Side-chain changes in a minibinder against Croceibacter peptide methionine sulfoxide reductase

A surface built largely from β-strands, with aromatic and aliphatic side chains lying among charged and polar ones, poses a mixed chemical problem: a binder has to cover it while making up for the water it displaces. The site considered here, on peptide methionine sulfoxide reductase from Croceibacter, is such a surface.

The target sequence, which may be one domain of the protein, is: MQLKQLIDSIPKGFSKTVYKSQTYSLIKTTYNTGDSIKIFAEELGGTDVISANIYSLNSNYILKPCEMPKQKVLNFLNHKQDF

The starting design, a 94-residue helical minibinder, is: MSKLQRQVLNVLRSLAREYGASEKQRKILFANGPEVVRLLREFEEAKRSGASKEKLAEIAERIFDALAEPVKGDAKLRKVVEDAMARILQLLNQ

Modelled complex:
Amino acid sequence: MQLKQLIDSIPKGFSKTVYKSQTYSLIKTTYNTGDSIKIFAEELGGTDVISANIYSLNSNYILKPCEMPKQKVLNFLNHKQDF
Amino acid sequence: MSKLQRQVLNVLRSLAREYGASEKQRKILFANGPEVVRLLREFEEAKRSGASKEKLAEIAERIFDALAEPVKGDAKLRKVVEDAMARILQLLNQ
């Protein structure tokens, strides 16, 4: 699934999702008329964190993880199960 | 130096000043300055020649990577670069 579709499917603000059989809080924040996006997820009852910025250049998304491997963020986005 | 190149460098200088970056921190922030300048020229040339949106985004990602790499070990500079990327994105989208 394309990065753009994965990000756009996340509602703005707070939501919950399931990843690796654990519930995560997930916050999507938008800035600069929607061209800058922050994703922040935390494992509820655990210590795992997913954090990344996404920048839209002409509707093409650029993923910039926050101090974690890009693949970690991509695995979360591709394999989370929404309620 | 092109207008875009001057604007990007000015964004970095302004944010470094706003966050109170030391002279040592400013040297770190601009450590990849020549590479950023070259990539901005590459972006401008690609845009002028009608390159695809995907190609422009690839160059933009390289610009952002060059900005982020030297500041990985400095929390203040990471915030400077994060804010800079948002402002630079607006300049690249023009």

All structures and binding outcomes here are computational estimates, and none has been measured. Each round makes one change to the template, meaning the best design so far, and is judged against it.

Round 1 makes the change E61F in binder helix 3, where the glutamate rests against target I62 and forms a salt bridge with target K70. Computed binding goes down sharply. The variant cannot be placed reliably on the target. A phenyl ring cannot pair with lysine, so the lost charge is a likely cause.

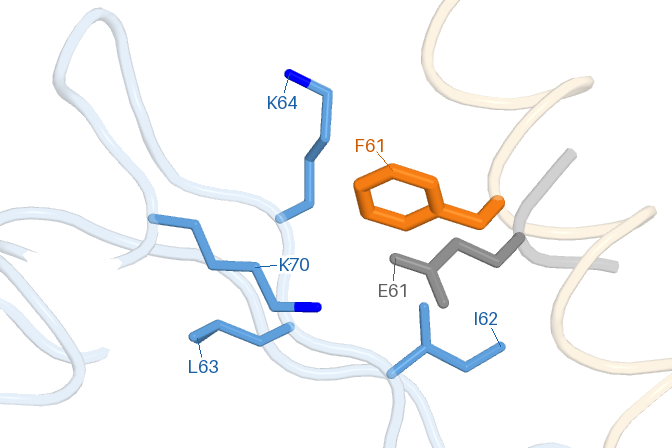
E61F is shown with the old side chain in gray, the new one in orange, and target I62, L63, K64 and K70 in blue. In every panel, a dashed line is a polar contact in that particular model; only those that persist from model to model count as bonds in the text.

Round 2 tests E82F in helix 4, replacing a glutamate that pairs with target K38 and hydrogen-bonds to target N53. The variant scores far below the template, and no dependable binding mode emerges. The ring presumably leaves these polar groups without a partner.

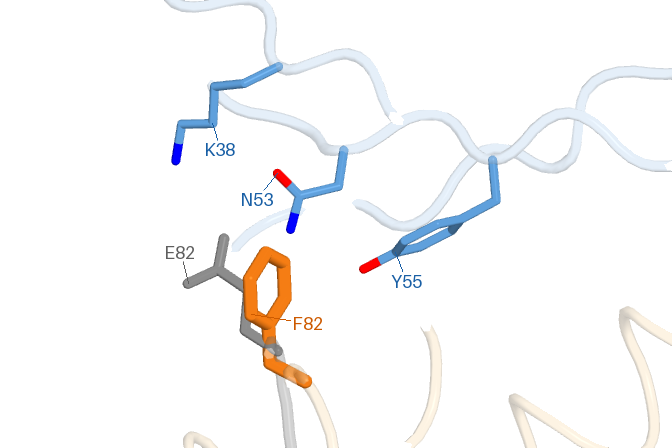
E82F is shown with target K38, N53 and Y55.

In round 3, F64V alters a helix 3 phenylalanine that lies against target Y55 and K64. This design is predicted to bind much more weakly. Its placement is uncertain, but valine is probably too short to cover the tyrosine ring and the hydrocarbon stem of the lysine.

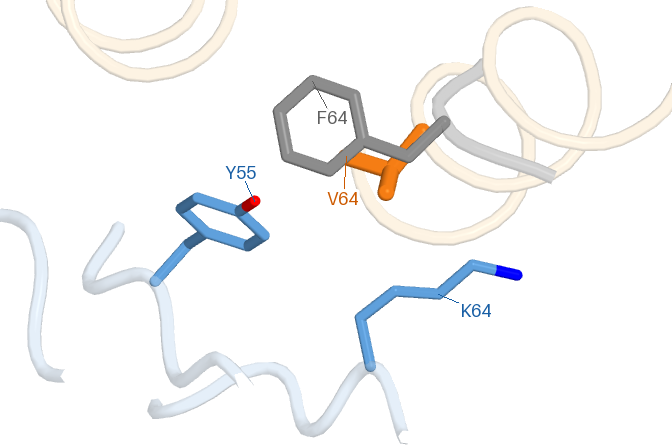
F64V appears beside target Y55 and K64.

Round 4 exchanges the same ring, with its contacts to target Y55 and K64, through F64L. Computed binding falls steeply, again without a trustworthy model of the complex. Leucine is nearer to phenylalanine in size, which suggests that the position needs the reach or flat face of an aromatic ring as well as hydrophobicity.

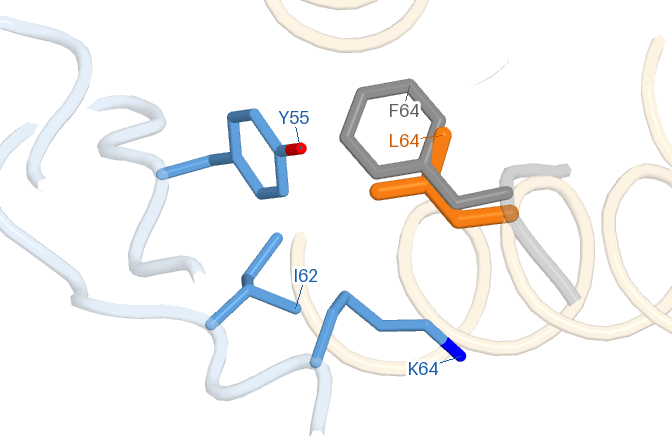
F64L appears beside target Y55, I62 and K64.

Round 5 introduces A60H at a helix 3 alanine that only grazes target L57 and I62. The result is far below the template, and the binder finds no well-defined position. There may be too little room here for a ring.

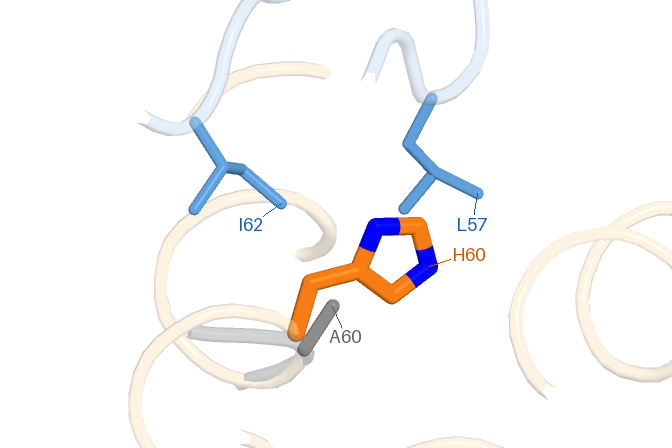
The A60H variant is laid onto the template's pose, near target L57 and I62.

Round 6 makes E61Q, at the glutamate that meets target I62 and pairs with target K70. Much weaker binding is predicted, and the new contacts cannot be assigned. Because glutamine keeps nearly the same shape, the negative charge seems to be what matters.

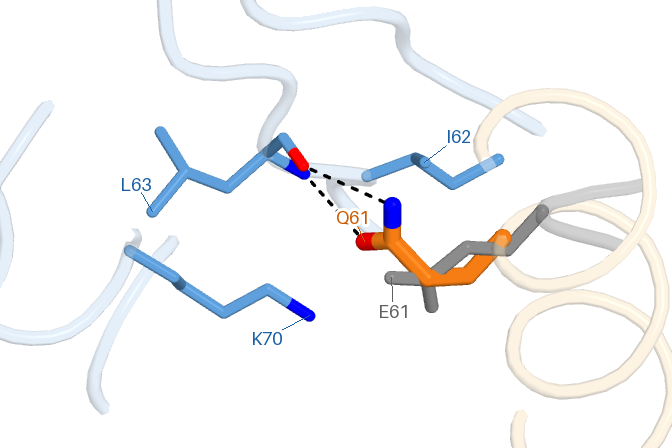
E61Q is drawn with target I62, L63 and K70.

In round 7, E82L replaces the binder's partner for target K38 and N53. Computed binding goes down by a wide margin, with no reliable geometry for the complex. Leucine fares like phenylalanine, which points to the loss of polar interactions, although neither variant separates the salt bridge from the hydrogen bond.

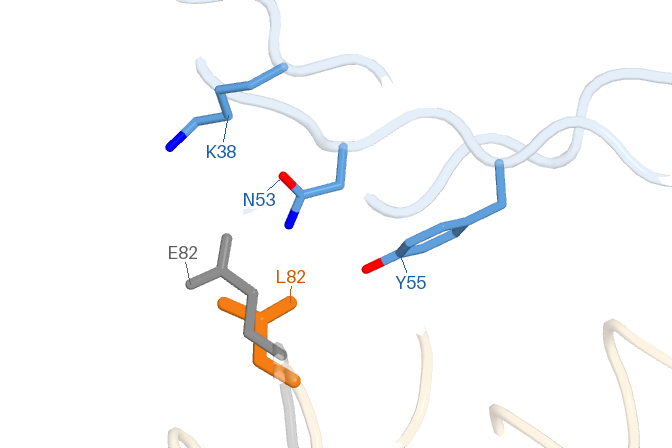
E82L is drawn with target K38, N53 and Y55.

Round 8 tests L89A in helix 4, where the leucine sits against target D35, Y55, S56 and L57. The variant scores about level with the template and is not carried forward. Alanine only brushes target Y55, S56 and L57, but binder L92 now leans on target L57, which may offset the lost packing.

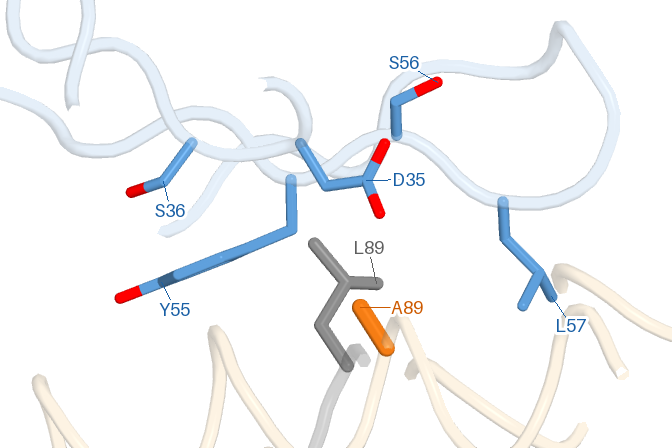
L89A is shown among target D35, S36, Y55, S56 and L57.

Round 9 makes L56F at a helix 3 leucine in marginal contact with target L57 and N58. The design is predicted to bind more weakly. It has no convincing docked arrangement, so contacts do not explain the result.

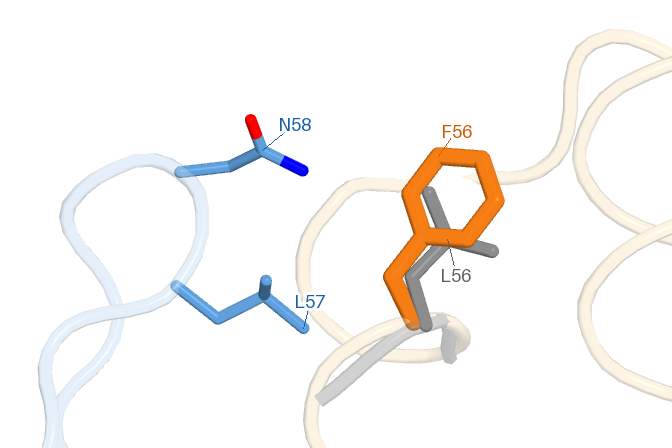
L56F is shown next to target L57 and N58.

In round 10, K53N changes a helix 3 lysine that rests on N58, in a target loop. Computed binding goes up, and the variant becomes the template. The asparagine rests on the same target residue, so the contacts offer no clear reason. One possibility is that shedding a positive charge helps near a site bearing several lysines.

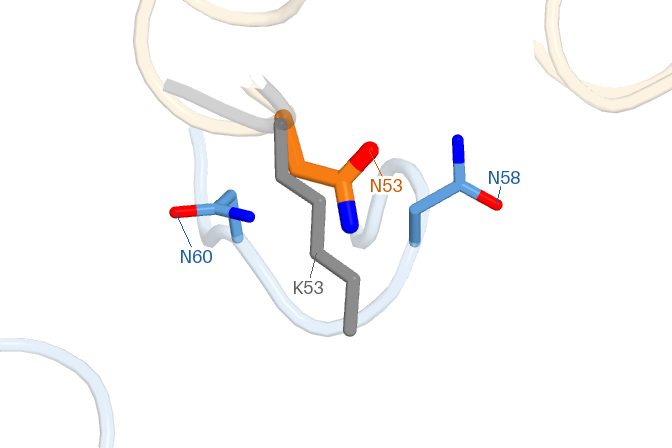
Binder change K53N is shown with target N58 and N60.

Round 11 tests A68E in helix 3, where the alanine scarcely reaches target K64. The variant is predicted to bind more tightly and is kept, so the template now carries K53N and A68E. The glutamate lies along target K64 and forms a salt bridge with it. The gain probably comes from giving this lysine, already paired with binder D65, a further acidic partner.

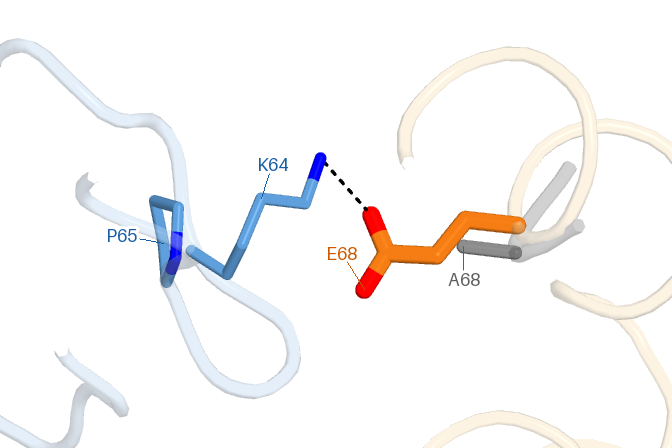
A68E appears with target K64 and P65.

Round 12 applies E61V to this template, whose glutamate still touches target I62 and pairs with target K70. The design scores far below the template. Valine keeps the contact with target I62, but the salt bridge is gone, and binder M85 loses a contact it had acquired with target K64. Nonpolar packing alone appears insufficient at position 61.

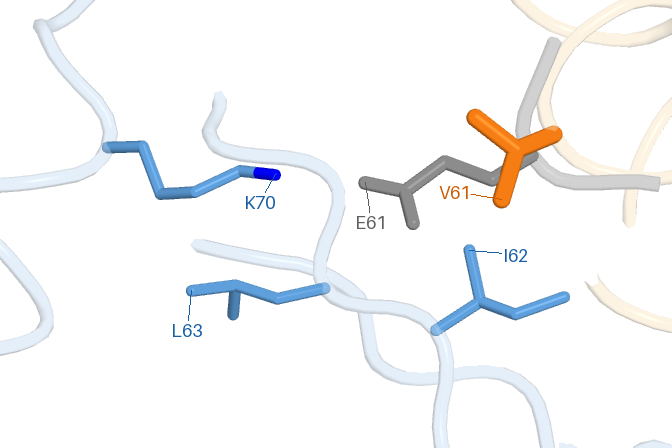
E61V appears with target I62, L63 and K70.

Round 13 tries E61P at the same neighbor of target I62 and K70. Computed binding drops a long way. Proline touches target I62 without forming a salt bridge. Binder R78 and M85 lose their packing against target E67 and K64, respectively, while target N32 gains a contact from binder Q90 and a hydrogen bond from the backbone of binder A86. The missing charge is again the likely cause, and proline may also strain the helix.

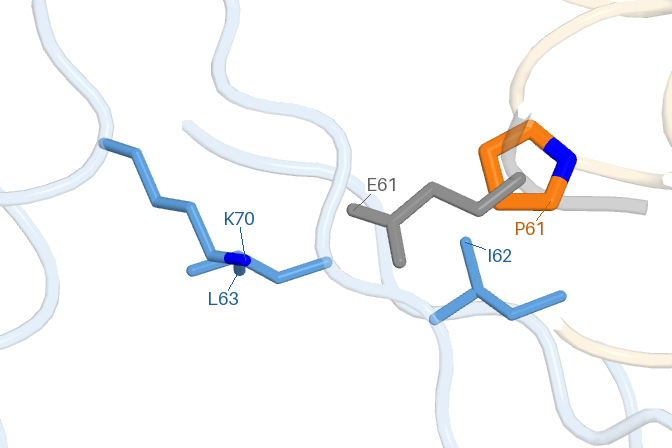
E61P is drawn beside target I62, L63 and K70.

In round 14, E54Q changes a helix 3 glutamate that only skims target N60. Computed binding is essentially unchanged, and the template stays. Glutamine makes the same faint contact. This acid has no salt bridge to the target, which is probably why its charge is dispensable.

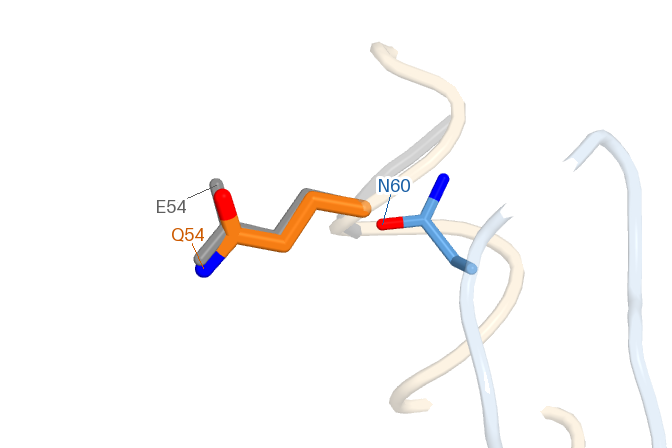
E54Q is drawn beside target N60.

Round 15 makes F43I in helix 2, where the ring lies on target L57. The variant scores about the same as the template and is set aside. Isoleucine has no persistent contact with the target, and binder M85 parts from target K64, while binder N93 gains a hydrogen bond to target D35. Either the ring contributes little or the new bond compensates.

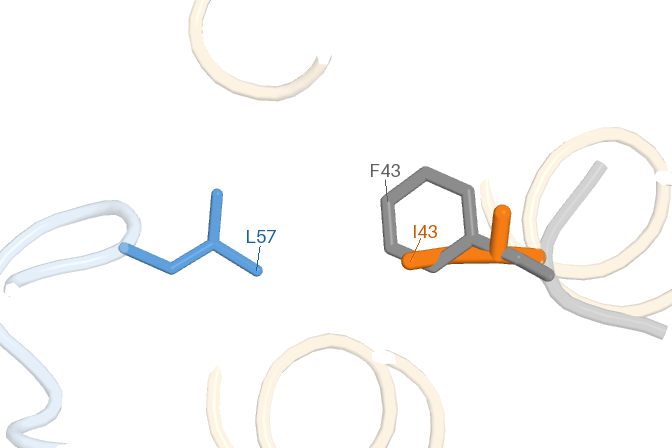
F43I is shown with target L57.

Round 16 repeats E61Q, now alongside K53N and A68E, replacing the glutamate that contacts target I62 and K70. The design is predicted to bind far more weakly. This time its contacts can be read: glutamine touches target I62 and hydrogen-bonds to the backbone of target L63. Binder Q90 gains packing and a hydrogen bond with target N32, and binder R78 stops packing against target E67. Neutral hydrogen bonds apparently cannot replace the ion pair with target K70.

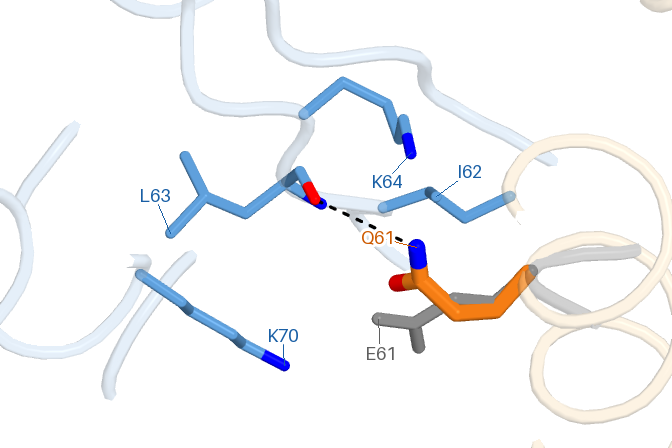
E61Q is shown with target I62, L63, K64 and K70.

In round 17, L89H replaces a leucine that in this template lies against target D35, Y55 and L57. Computed binding goes down. Histidine stays against target Y55 and hydrogen-bonds to target S36 and the backbone of target D35, but no longer covers target L57. Those bonds may not repay the cost of burying a polar ring, a cost that alanine did not incur.

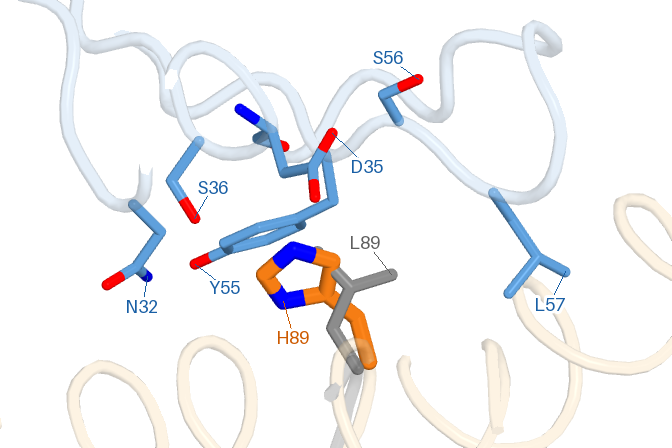
L89H appears among target N32, D35, S36, Y55, S56 and L57.

Round 18 makes L89I at the same leucine, packed against target D35, Y55 and L57. The variant scores far above the template and takes its place. Isoleucine keeps those contacts and adds target S56. Elsewhere, binder A57 shifts from target N60 to target L57, and binder M85 leaves target K64. Binder E82 recovers its salt bridge with target K38, and binder Q90 its contact with target N32, both of which had lapsed since the starting design. As alanine was tolerated and isoleucine is an isomer of leucine, the gain probably reflects shape more than size, with the β-branched side chain seating the helices better.

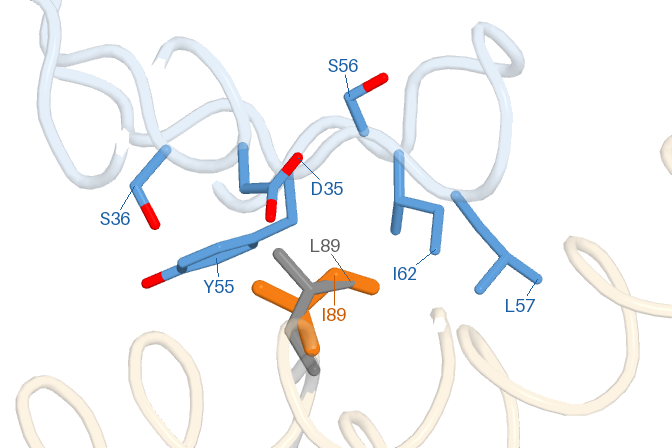
L89I appears among target D35, S36, Y55, S56, L57 and I62.

Round 19 tests A60Y, at the alanine lying just within reach of target L57 and I62. Computed binding goes down heavily, and the template is retained. Tyrosine presses on target Y55 and I62, and the backbone of binder A86 hydrogen-bonds to target N32. However, binder A57 loses target L57, and binder F64 loses target I62. Taken with the histidine variant, this suggests that a large residue here displaces its neighbors from the target.

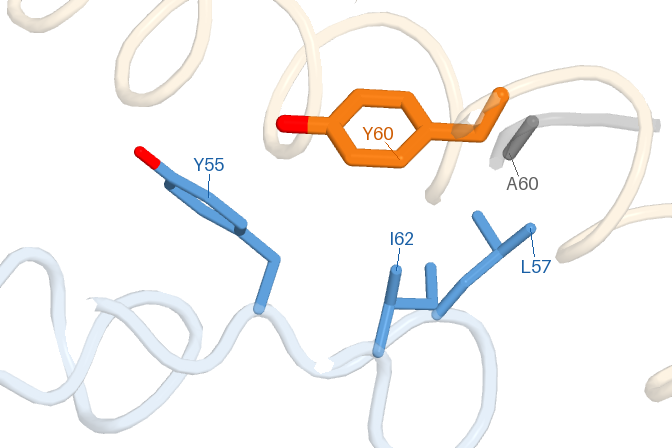
A60Y is shown with target Y55, L57 and I62.

The best design overall is that of round 18, which carries K53N, A68E and L89I. It is predicted to bind much more tightly than the starting design, and its interface is modelled with confidence.

Its sequence is: MSKLQRQVLNVLRSLAREYGASEKQRKILFANGPEVVRLLREFEEAKRSGASNEKLAEIAERIFDALEEPVKGDAKLRKVVEDAMARIIQLLNQ

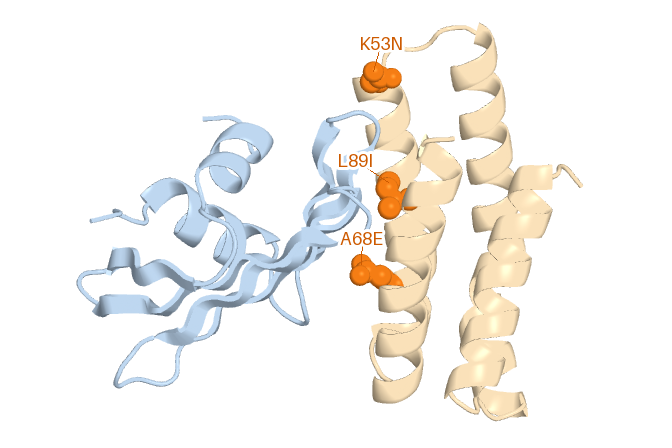
The whole final complex is shown with the target in pale blue, the binder in pale orange, and the side chains that differ from the start as orange spheres.

The predictions favor a binder whose helices 3 and 4 cover target Y55, L57 and I62 with well-fitted nonpolar side chains and offer acids to the surrounding lysines. For packing, they favor phenylalanine at binder position 64 and isoleucine at 89, with a small alanine at 60. For charge, they favor glutamate at binder position 61 facing target K70, at 82 facing target K38 and N53, and at 68 facing target K64. Asparagine is preferred to lysine at binder position 53. In the final model, binder D65 and R78 also form salt bridges with target K64 and E67, respectively, binder M85 lies on target Y55, and binder N93 hydrogen-bonds to the backbone of target S56 and N58, but these positions were not varied.

On the binder, the predictions argue against uncharged residues at 61, nonpolar ones at 82, smaller aliphatic ones at 64, rings at 56 or 60, and histidine at 89. Positions 43 and 54 appear tolerant of the changes tried. Added contacts alone are a poor guide, since several variants gain hydrogen bonds or packing and are still predicted to bind more weakly.